# Editing a minibinder against Gar1

The target is the H/ACA RNA-protein complex protein Gar1 from the TACK group.

Target sequence: MQRLGKVISVSPSQNIIIEIKKPNKIGTIVVDENLKMVGKIFDIIGPTVSPYIIIKPTIKKPEKLVGEKVYSIISKKKRRKNNEQR

Starting binder sequence: MSEEEFRRELERLLRRVEAGGELSQEEMLRIASRRGDLVERFGPDSPELREFARAYVRAYELQSEDPKSPENRRARREAVLEVLRIFLRRYQ

Predicted structure:
Amino acid sequence: MQRLGKVISVSPSQNIIIEIKKPNKIGTIVVDENLKMVGKIFDIIGPTVSPYIIIKPTIKKPEKLVGEKVYSIISKKKRRKNNEQR
Amino acid sequence: MSEEEFRRELERLLRRVEAGGELSQEEMLRIASRRGDLVERFGPDSPELREFARAYVRAYELQSEDPKSPENRRARREAVLEVLRIFLRRYQ
Repeated sequence: MQRLGKVISVSPSQNIIIEIKKPNKIGTIVVDENLKMVGKIFDIIGPTVSPYIIIKPTIKKPEKLVGEKVYSIISKKKRRKNNEQR
Repeated sequence: MSEEEFRRELERLLRRVEAGGELSQEEMLRIASRRGDLVERFGPDSPELREFARAYVRAYELQSEDPKSPENRRARREAVLEVLRIFLRRYQ
């Protein structure tokens, strides 16, 4: 579990916005400090040195997360080797 | 680019958008790449950083939606104006 940071804001489209300096993968599961899922990384935008991460929420009131810490759960073992059998 | 040169560039961009023009993706990225200047001026947890992030992401979201919708174009222009105006507060 990797700390992403504090939620900066919620966009008018109700997407959660976080600024981070480390790369993350689209589709990564995001949780709160109690390990409850709050959404998935939907997009990464802005300049490479200072990107915004856009999270599509799975909770009803994402605005309540503003100022709260959130974390990524890296889905492991999703290997391209499995895709080879397709 | 010096701070004074960048401030003048932001003012030129603001006048263009106020007159109904648009910003390119490169211009928007150049503004966002200097977000550290806002952190230095206002702090990382400031309302200015929060408002900037919200406006920048909104402009991006509206570009991805129906770009021919007049309503979406107006809303995007408003978001871009917010981006420029918030950044220009650094120089006040």

All structures and outcomes described here are computed predictions, and none has been measured in an experiment.

## Design 1: Ala53Gln

Ala53, in the binder's third helix, becomes a longer, polar glutamine. The starting binder serves as the reference, the best design so far, but it has no reliable placement on Gar1, so the alanine's contacts are unknown.

The edit is expected to hurt and is dropped. The variant cannot be placed reliably either, so no contact explains the result.

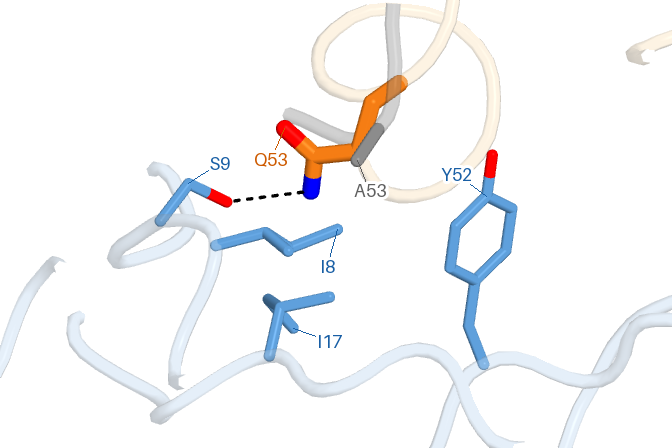
Ala53Gln with target Ile8, Ser9, Ile17 and Tyr52; in close-ups the old side chain is gray, the new one orange and target residues blue. Only one of the repeated predictions is pictured each time, with dashes for its possible hydrogen bonds; the discussion ignores those that don't recur across predictions.

## Design 2: Leu29Phe/Ser33Met/Tyr56His

Binder helix 2 receives two larger, hydrophobic side chains, while Tyr56 in helix 3 becomes a smaller histidine. None of the old residues has an identifiable partner.

Together, the edits are expected to hurt, and the starting binder remains the reference. The position on Gar1 is still uncertain, as is the cause.

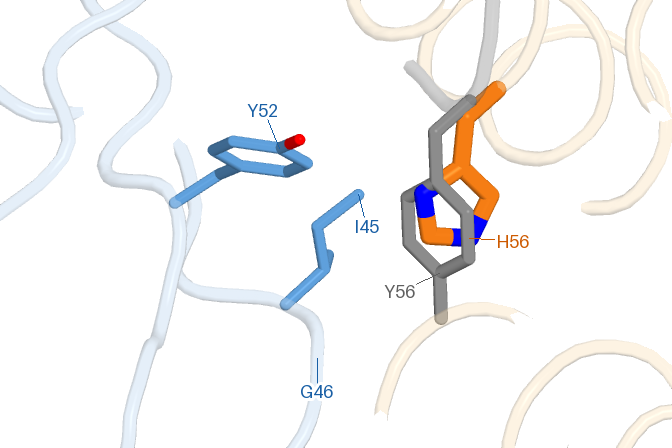
Tyr56His with target Ile45, Gly46 and Tyr52.

## Design 3: Phe52Asn/Glu61Arg

In binder helix 3, an aromatic ring gives way to a small amide, and a negative charge turns positive. The original contacts are again unknown.

This pair is also expected to hurt and is discarded. No dependable arrangement emerges to show why.

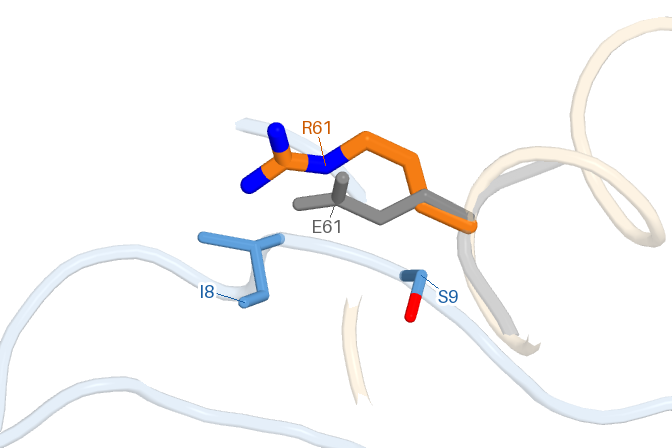
Glu61Arg with target Ile8 and Ser9, the old binder superimposed on the new pose.

## Design 4: Leu49Lys

Leu49, a hydrophobic residue of binder helix 3 with no established partner, becomes a flexible, positively charged lysine.

The edit is expected to help greatly, and this design becomes the reference. The binder now has a defined position, in which Lys49 forms a salt bridge with target Glu19. Complementary charge may favor this orientation, or removing the leucine may discourage competing ones.

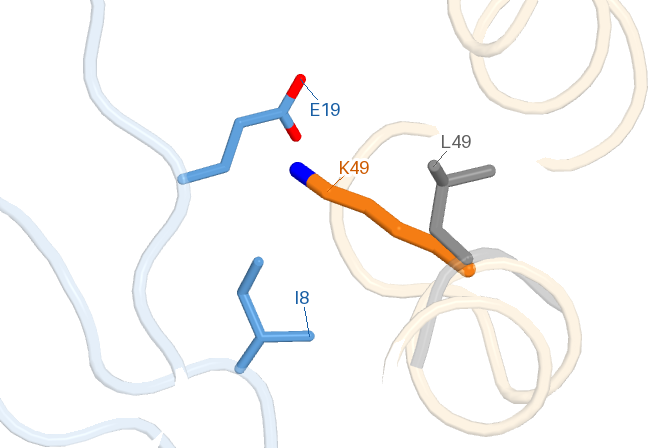
Leu49Lys with target Ile8 and Glu19.

## Design 5: Arg58His/Arg90Lys

Two binder arginines are replaced. Arg58 in helix 3 rests against target Pro12, whereas Arg90 in helix 4 makes no lasting contact with Gar1.

The pair is expected to help a great deal, and both edits join the reference. His58 still lies against target Pro12, Lys90 stays out of the interface, and binder Val57 gains packing on target Tyr52. A compact ring may suit the proline better and let the helix settle, although neither edit is tested alone.

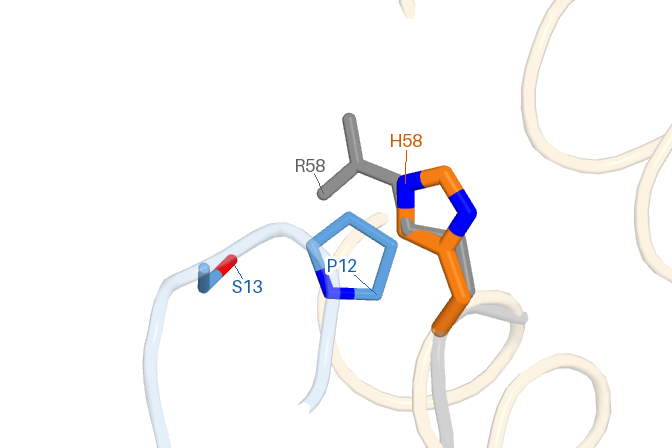
Arg58His with target Pro12 and Ser13.

## Design 6: Leu29Gln/Glu61Arg

Binder Leu29, which covers target loop residues Gly46 and Pro47, becomes glutamine. Binder Glu61, which hydrogen-bonds to target Ser11, Ser13 and Asn15, becomes arginine.

These edits are expected to hurt badly, so the reference stands. Gln29 keeps only the Gly46 contact. Arg61 leaves the polar cluster to pack on target Phe42 and form a salt bridge with target Asp43, while binder Tyr60 loses its contacts with Asp43 and target Ile54. The new ion pair probably cannot repay the lost hydrogen bonds and packing.

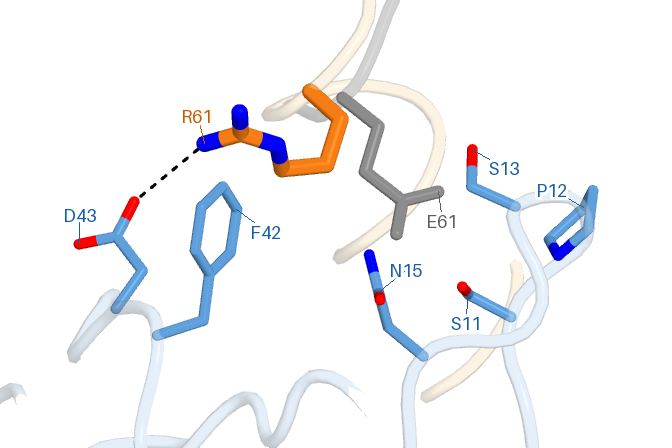
Glu61Arg with target Ser11, Ser13, Asn15, Phe42 and Asp43.

## Design 7: Lys49Glu/His58Tyr/Glu61Arg

Binder helix 3 undergoes two charge reversals and gains a larger ring. In the reference, Lys49 now only grazes target Ile8 and Glu19, His58 meets target Pro12, and Glu61 bonds to the target's polar cluster.

The combination is expected to hurt severely and is rejected. The binder no longer has a reliable placement. Plausibly, Glu49 repels target Glu19 while arginine cannot accept the hydrogen bonds that glutamate did.

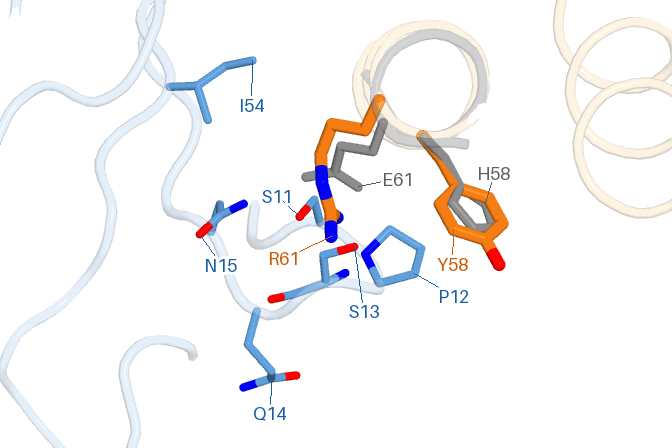
Glu61Arg and His58Tyr with target Ser11, Pro12, Ser13 and Asn15, the variant superimposed on the earlier design's pose.

## Design 8: Arg35Glu/Arg50Phe

Binder Arg35, in helix 2, forms a salt bridge with target Glu19 and hydrogen-bonds to target Ser50 and Tyr52, packing against all three. It becomes glutamate, while binder Arg50, which leans on target Ile8, becomes phenylalanine.

The edits are expected to hurt greatly, and neither is kept. Phe50 packs on target Ile8 and Ser9. Glu35 still hydrogen-bonds to target Ser50 and Tyr52, but loses the bond to the serine's backbone and puts negative charge beside Glu19. Turning attraction into repulsion is the likeliest cause.

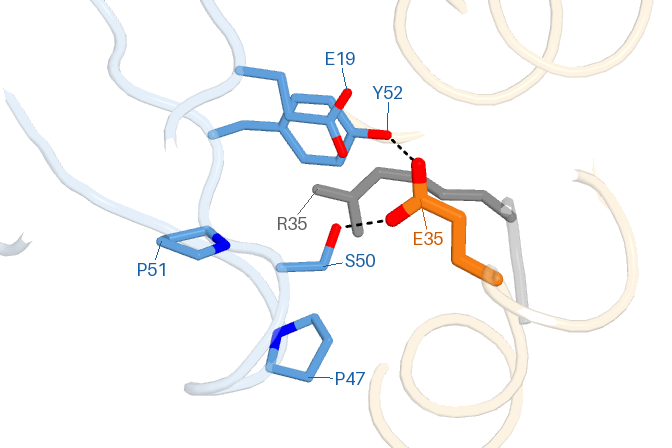
Arg35Glu with target Glu19, Ser50 and Tyr52.

## Design 9: Arg7Lys/Pro44Glu/Lys68Asn

One edit falls in binder helix 1 and two in its loops. None of the old residues touches Gar1 consistently.

The set is expected to help, and all three edits pass into the reference. The new side chains make no lasting target contact either, though binder Lys49 now packs on target Ile8. The contacts explain little here; an indirect effect on loop shape or overall charge is possible.

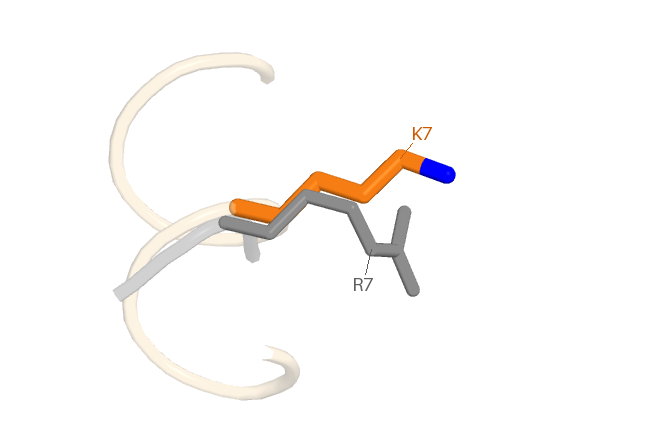
Arg7Lys, with no target residue near enough to be drawn.

## Design 10: Arg54Ile/Tyr56Arg/Glu61Arg

Three residues of binder helix 3 change. Arg54 hydrogen-bonds to the backbone of target Val10 and lies against target Pro12. Tyr56 covers target Ile45, Gly46 and Tyr52, and Glu61 engages the polar cluster.

Replacing them is expected to hurt severely, and the reference is retained. The variant has no well-defined position on Gar1, probably because two hydrogen-bonding anchors disappear as a charge enters a largely nonpolar patch.

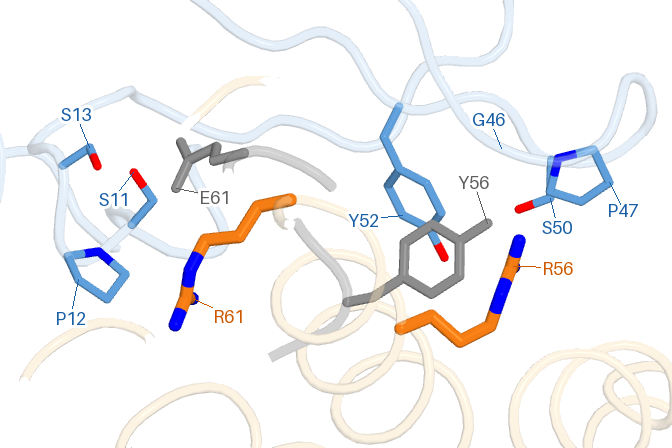
Glu61Arg and Tyr56Arg with target Ser11, Ser13, Gly46 and Tyr52.

## Design 11: Arg50Gln/Val57Phe

Binder Arg50, against target Ile8, becomes glutamine. Binder Val57, nestled among target strand residues Ile17, Tyr52 and Ile54, becomes a much larger phenylalanine.

The pair is expected to hurt and is set aside. Gln50 keeps the Ile8 contact and adds a backbone hydrogen bond to target Ser9. Phe57 leaves Tyr52 and spreads onto target Ser11, Asn15 and Ile45. Meanwhile, binder Arg54 loses its bond to target Val10, and binder Tyr60 its packing on target Asp43 and Ile54, suggesting that the ring displaces its neighbors.

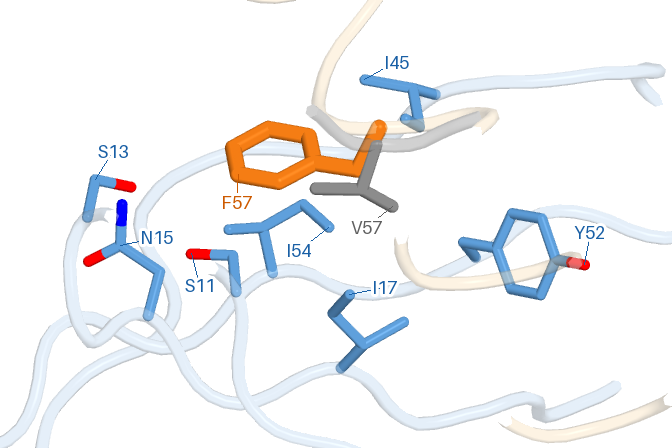
Val57Phe with target Asn15, Ile17, Ile45, Tyr52 and Ile54.

## Design 12: Val57Ile/Glu61Leu

Binder Val57, on the same hydrophobic patch, grows by just one carbon. Binder Glu61, the partner of target Ser11, Ser13 and Asn15, becomes nonpolar leucine.

These changes are expected to hurt greatly and are not adopted. Ile57 keeps the valine's partners and adds target Ile45, but Leu61 merely brushes the polar cluster, and binder Tyr56 slips off target Gly46. The hydrogen bonds lost at position 61 are the more likely cause.

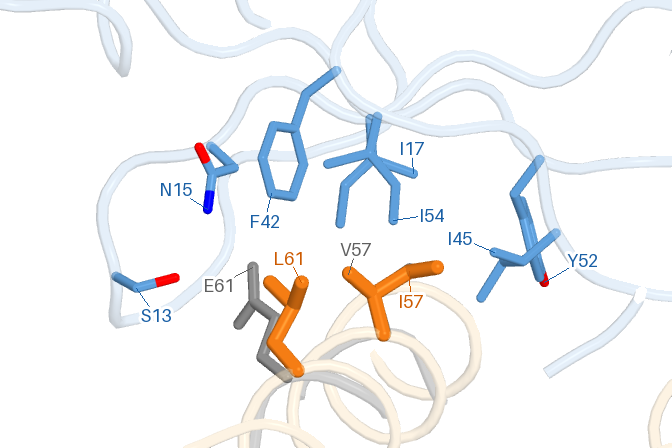
Val57Ile and Glu61Leu with target Ser13, Asn15, Ile17, Ile45, Tyr52 and Ile54.

## Design 13: Leu29Ala/Ala32Glu/Glu65Asp

Binder Leu29 packs on target Gly46 and Pro47, and binder Ala32 on that same proline; the first shrinks and the second gains length and charge. Binder Glu65, a loop residue that skims target Ser13, is shortened.

The three edits are expected to hurt badly, leaving the reference unchanged. Ala29 and Asp65 have no lasting target contact, while Glu32 lies against Gly46 and Pro47. Binder Ser33 loses Pro47, and binder Arg35 loses some contact with target Ser50. Helix 2 seems to fit this uncharged loop less well.

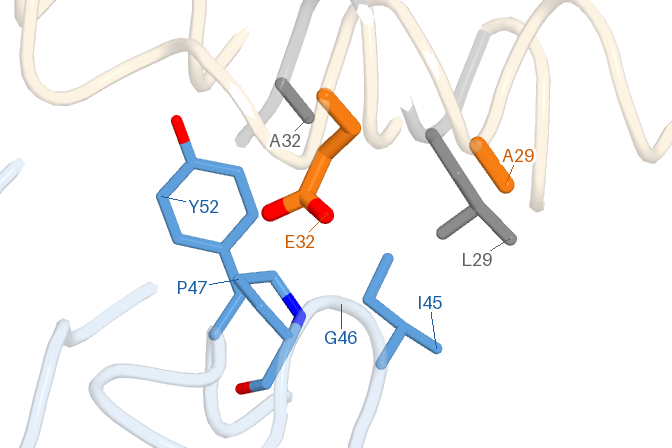
Ala32Glu and Leu29Ala with target Ile45, Gly46, Pro47 and Tyr52.

## Design 14: Phe52Gln/Tyr60Phe

Binder Phe52, in faint contact with target Tyr52, becomes glutamine. Binder Tyr60, which hydrogen-bonds to target Asp43 and packs on target Asp43, Ile45 and Ile54, loses its hydroxyl.

Together they are expected to hurt greatly, and both are dropped. Phe60 preserves the packing but not the hydrogen bond, Gln52 makes no stable target contact, and binder Lys49 leaves target Ile8. The missing bond may matter, but Phe52 could also support the binder's own fold.

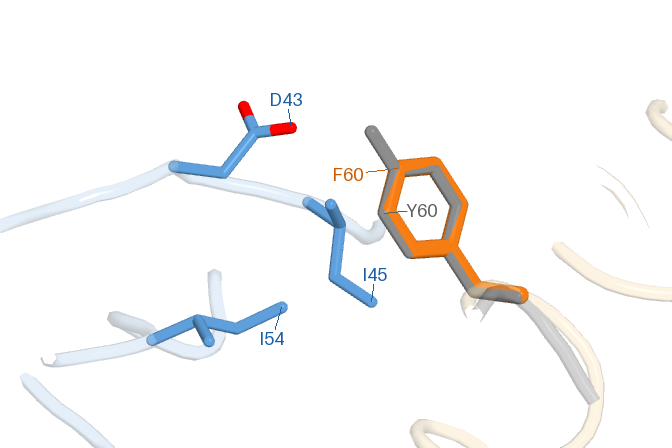
Tyr60Phe with target Asp43, Ile45 and Ile54.

## Design 15: Ser33Trp/Tyr56Val

Binder Ser33, against target Pro47, becomes bulky tryptophan. Binder Tyr56, spanning target Ile45, Gly46 and Tyr52, becomes valine.

This exchange is expected to hurt severely, so the reference holds. Trp33 still meets Pro47, but binder Leu29 and Ala32 no longer do. Val56 reaches only target Tyr52, which loses its hydrogen bond with binder Arg35. The tryptophan may prop helix 2 away from the loop while the valine leaves a gap.

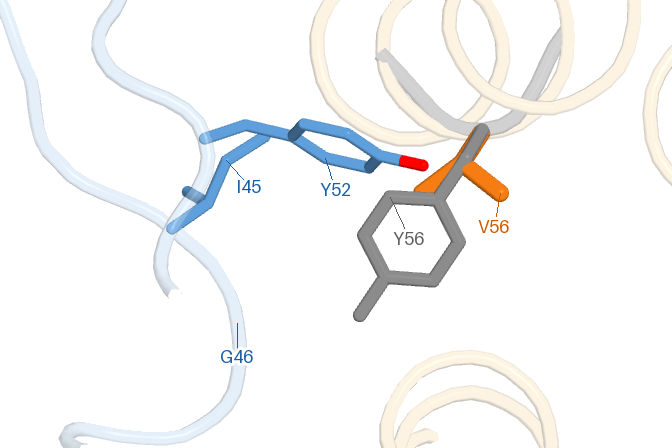
Tyr56Val with target Ile45, Gly46 and Tyr52.

## Design 16: Arg50Val/Tyr60Val

Valine replaces both binder Arg50, which rests on target Ile8, and binder Tyr60, which contacts target Asp43, Ile45 and Ile54.

The edits are expected to hurt and are not carried forward. Val50 only grazes target Ile8 and Ser9, and Val60 retains just Ile45. Valine appears too short at both sites, although new packing between binder Val57 and target Ile45 may soften the loss.

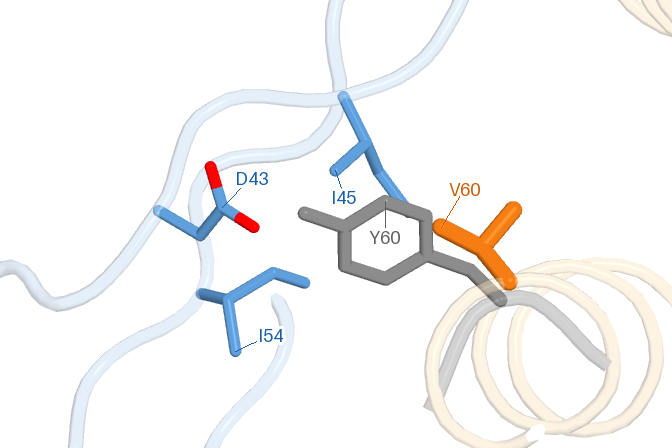
Tyr60Val with target Asp43, Ile45 and Ile54.

## Design 17: Arg54Leu/His58Phe

Binder Arg54 and His58 both lie against target Pro12, and the arginine also bonds to the backbone of target Val10. Both become hydrophobic.

The pair is expected to hurt a great deal and is rejected. Phe58 stays on the proline, but Leu54 packs on target Ser11 instead. Its side chain cannot donate a hydrogen bond, so losing the link to Val10 is a likely contributor.

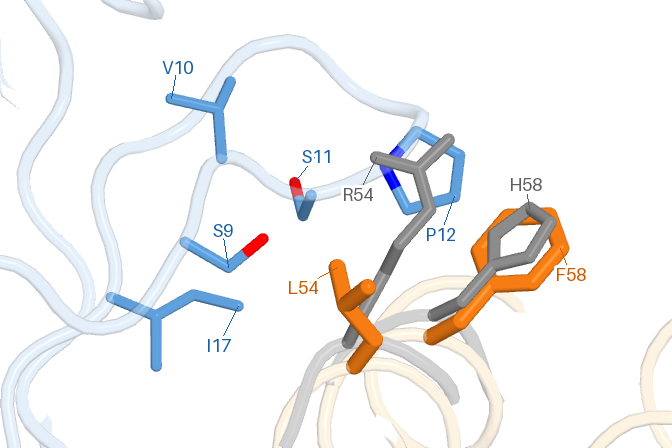
Arg54Leu and His58Phe with target Val10, Ser11 and Pro12.

## Design 18: Val57Ala/Glu61Asp/Glu65Leu

Two binder side chains are shortened: Val57, on target Ile17, Tyr52 and Ile54, and Glu61, bonded to target Ser11, Ser13 and Asn15. Binder Glu65, lightly touching Ser13, becomes leucine.

These edits are expected to hurt, and the reference stays. Ala57 retains only Ile17, Asp61 bonds only to Ser13, and Leu65 has no lasting partner. Binder Tyr60 also loses packing on target Asp43 and Ile54. Similar chemistry apparently does not suffice without the reach.

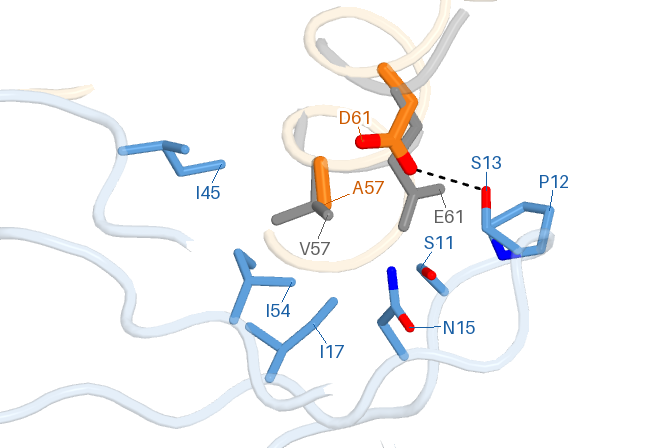
Val57Ala and Glu61Asp with target Ser11, Ser13, Asn15, Ile17 and Ile54.

## The resulting binder: Arg7Lys/Pro44Glu/Leu49Lys/Arg58His/Lys68Asn/Arg90Lys

Design 9, which inherits the edits of designs 4 and 5, is the best overall. It is predicted to be far better than the starting binder, and its interface is modelled with confidence.

Final sequence: MSEEEFKRELERLLRRVEAGGELSQEEMLRIASRRGDLVERFGEDSPEKREFARAYVHAYELQSEDPNSPENRRARREAVLEVLRIFLRKYQ

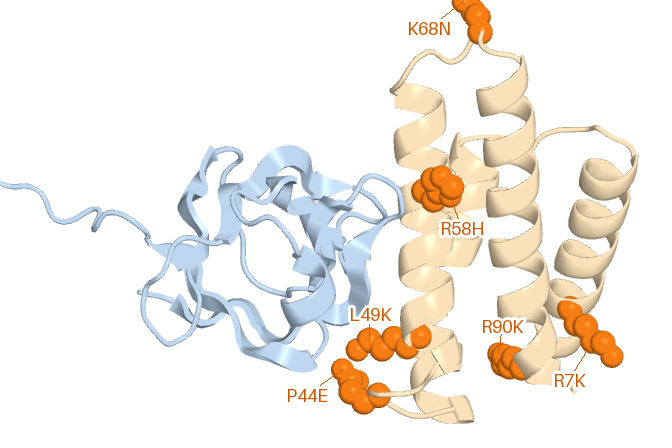
The whole final complex, with the target pale blue, the binder pale orange and side chains that differ from the start as orange spheres.

## What Gar1 wants from a binder

The predictions favor a helix laid across the target's strands, with a hydrophobic center and polar anchors around it. In the center, binder Ala53, Tyr56, Val57 and Tyr60 together cover target Ile17, Ile45, Tyr52 and Ile54. Tyrosines are favored at 56 and 60, with a modest, branched side chain at 57.

The anchors call for both suitable chemistry and length. Binder Glu61 reaches target Ser11, Ser13 and Asn15, and the hydroxyl of binder Tyr60 meets target Asp43. Binder Arg54 bonds to the backbone of target Val10, while binder Arg35 pairs with target Glu19 and bonds to target Ser50 and Tyr52.

At the edges, the predictions favor binder Leu29 with small residues at 32 and 33 against target Pro47, binder His58 against target Pro12, and binder Lys49 and Arg50 over target Ile8. Leu49Lys is the only edit predicted to help in isolation, yet its salt bridge with target Glu19 is absent from the best design and present in several poorer ones, so that bridge alone is a weak guide.

The predictions disfavor negative charge beside target Glu19, extra bulk that displaces neighbors, shortened packing residues, and trading hydrogen bonds for nonpolar contact. Every design that replaces binder Glu61 fares worse, though always alongside other edits. Because most edits come in groups, these preferences for individual positions remain inferences.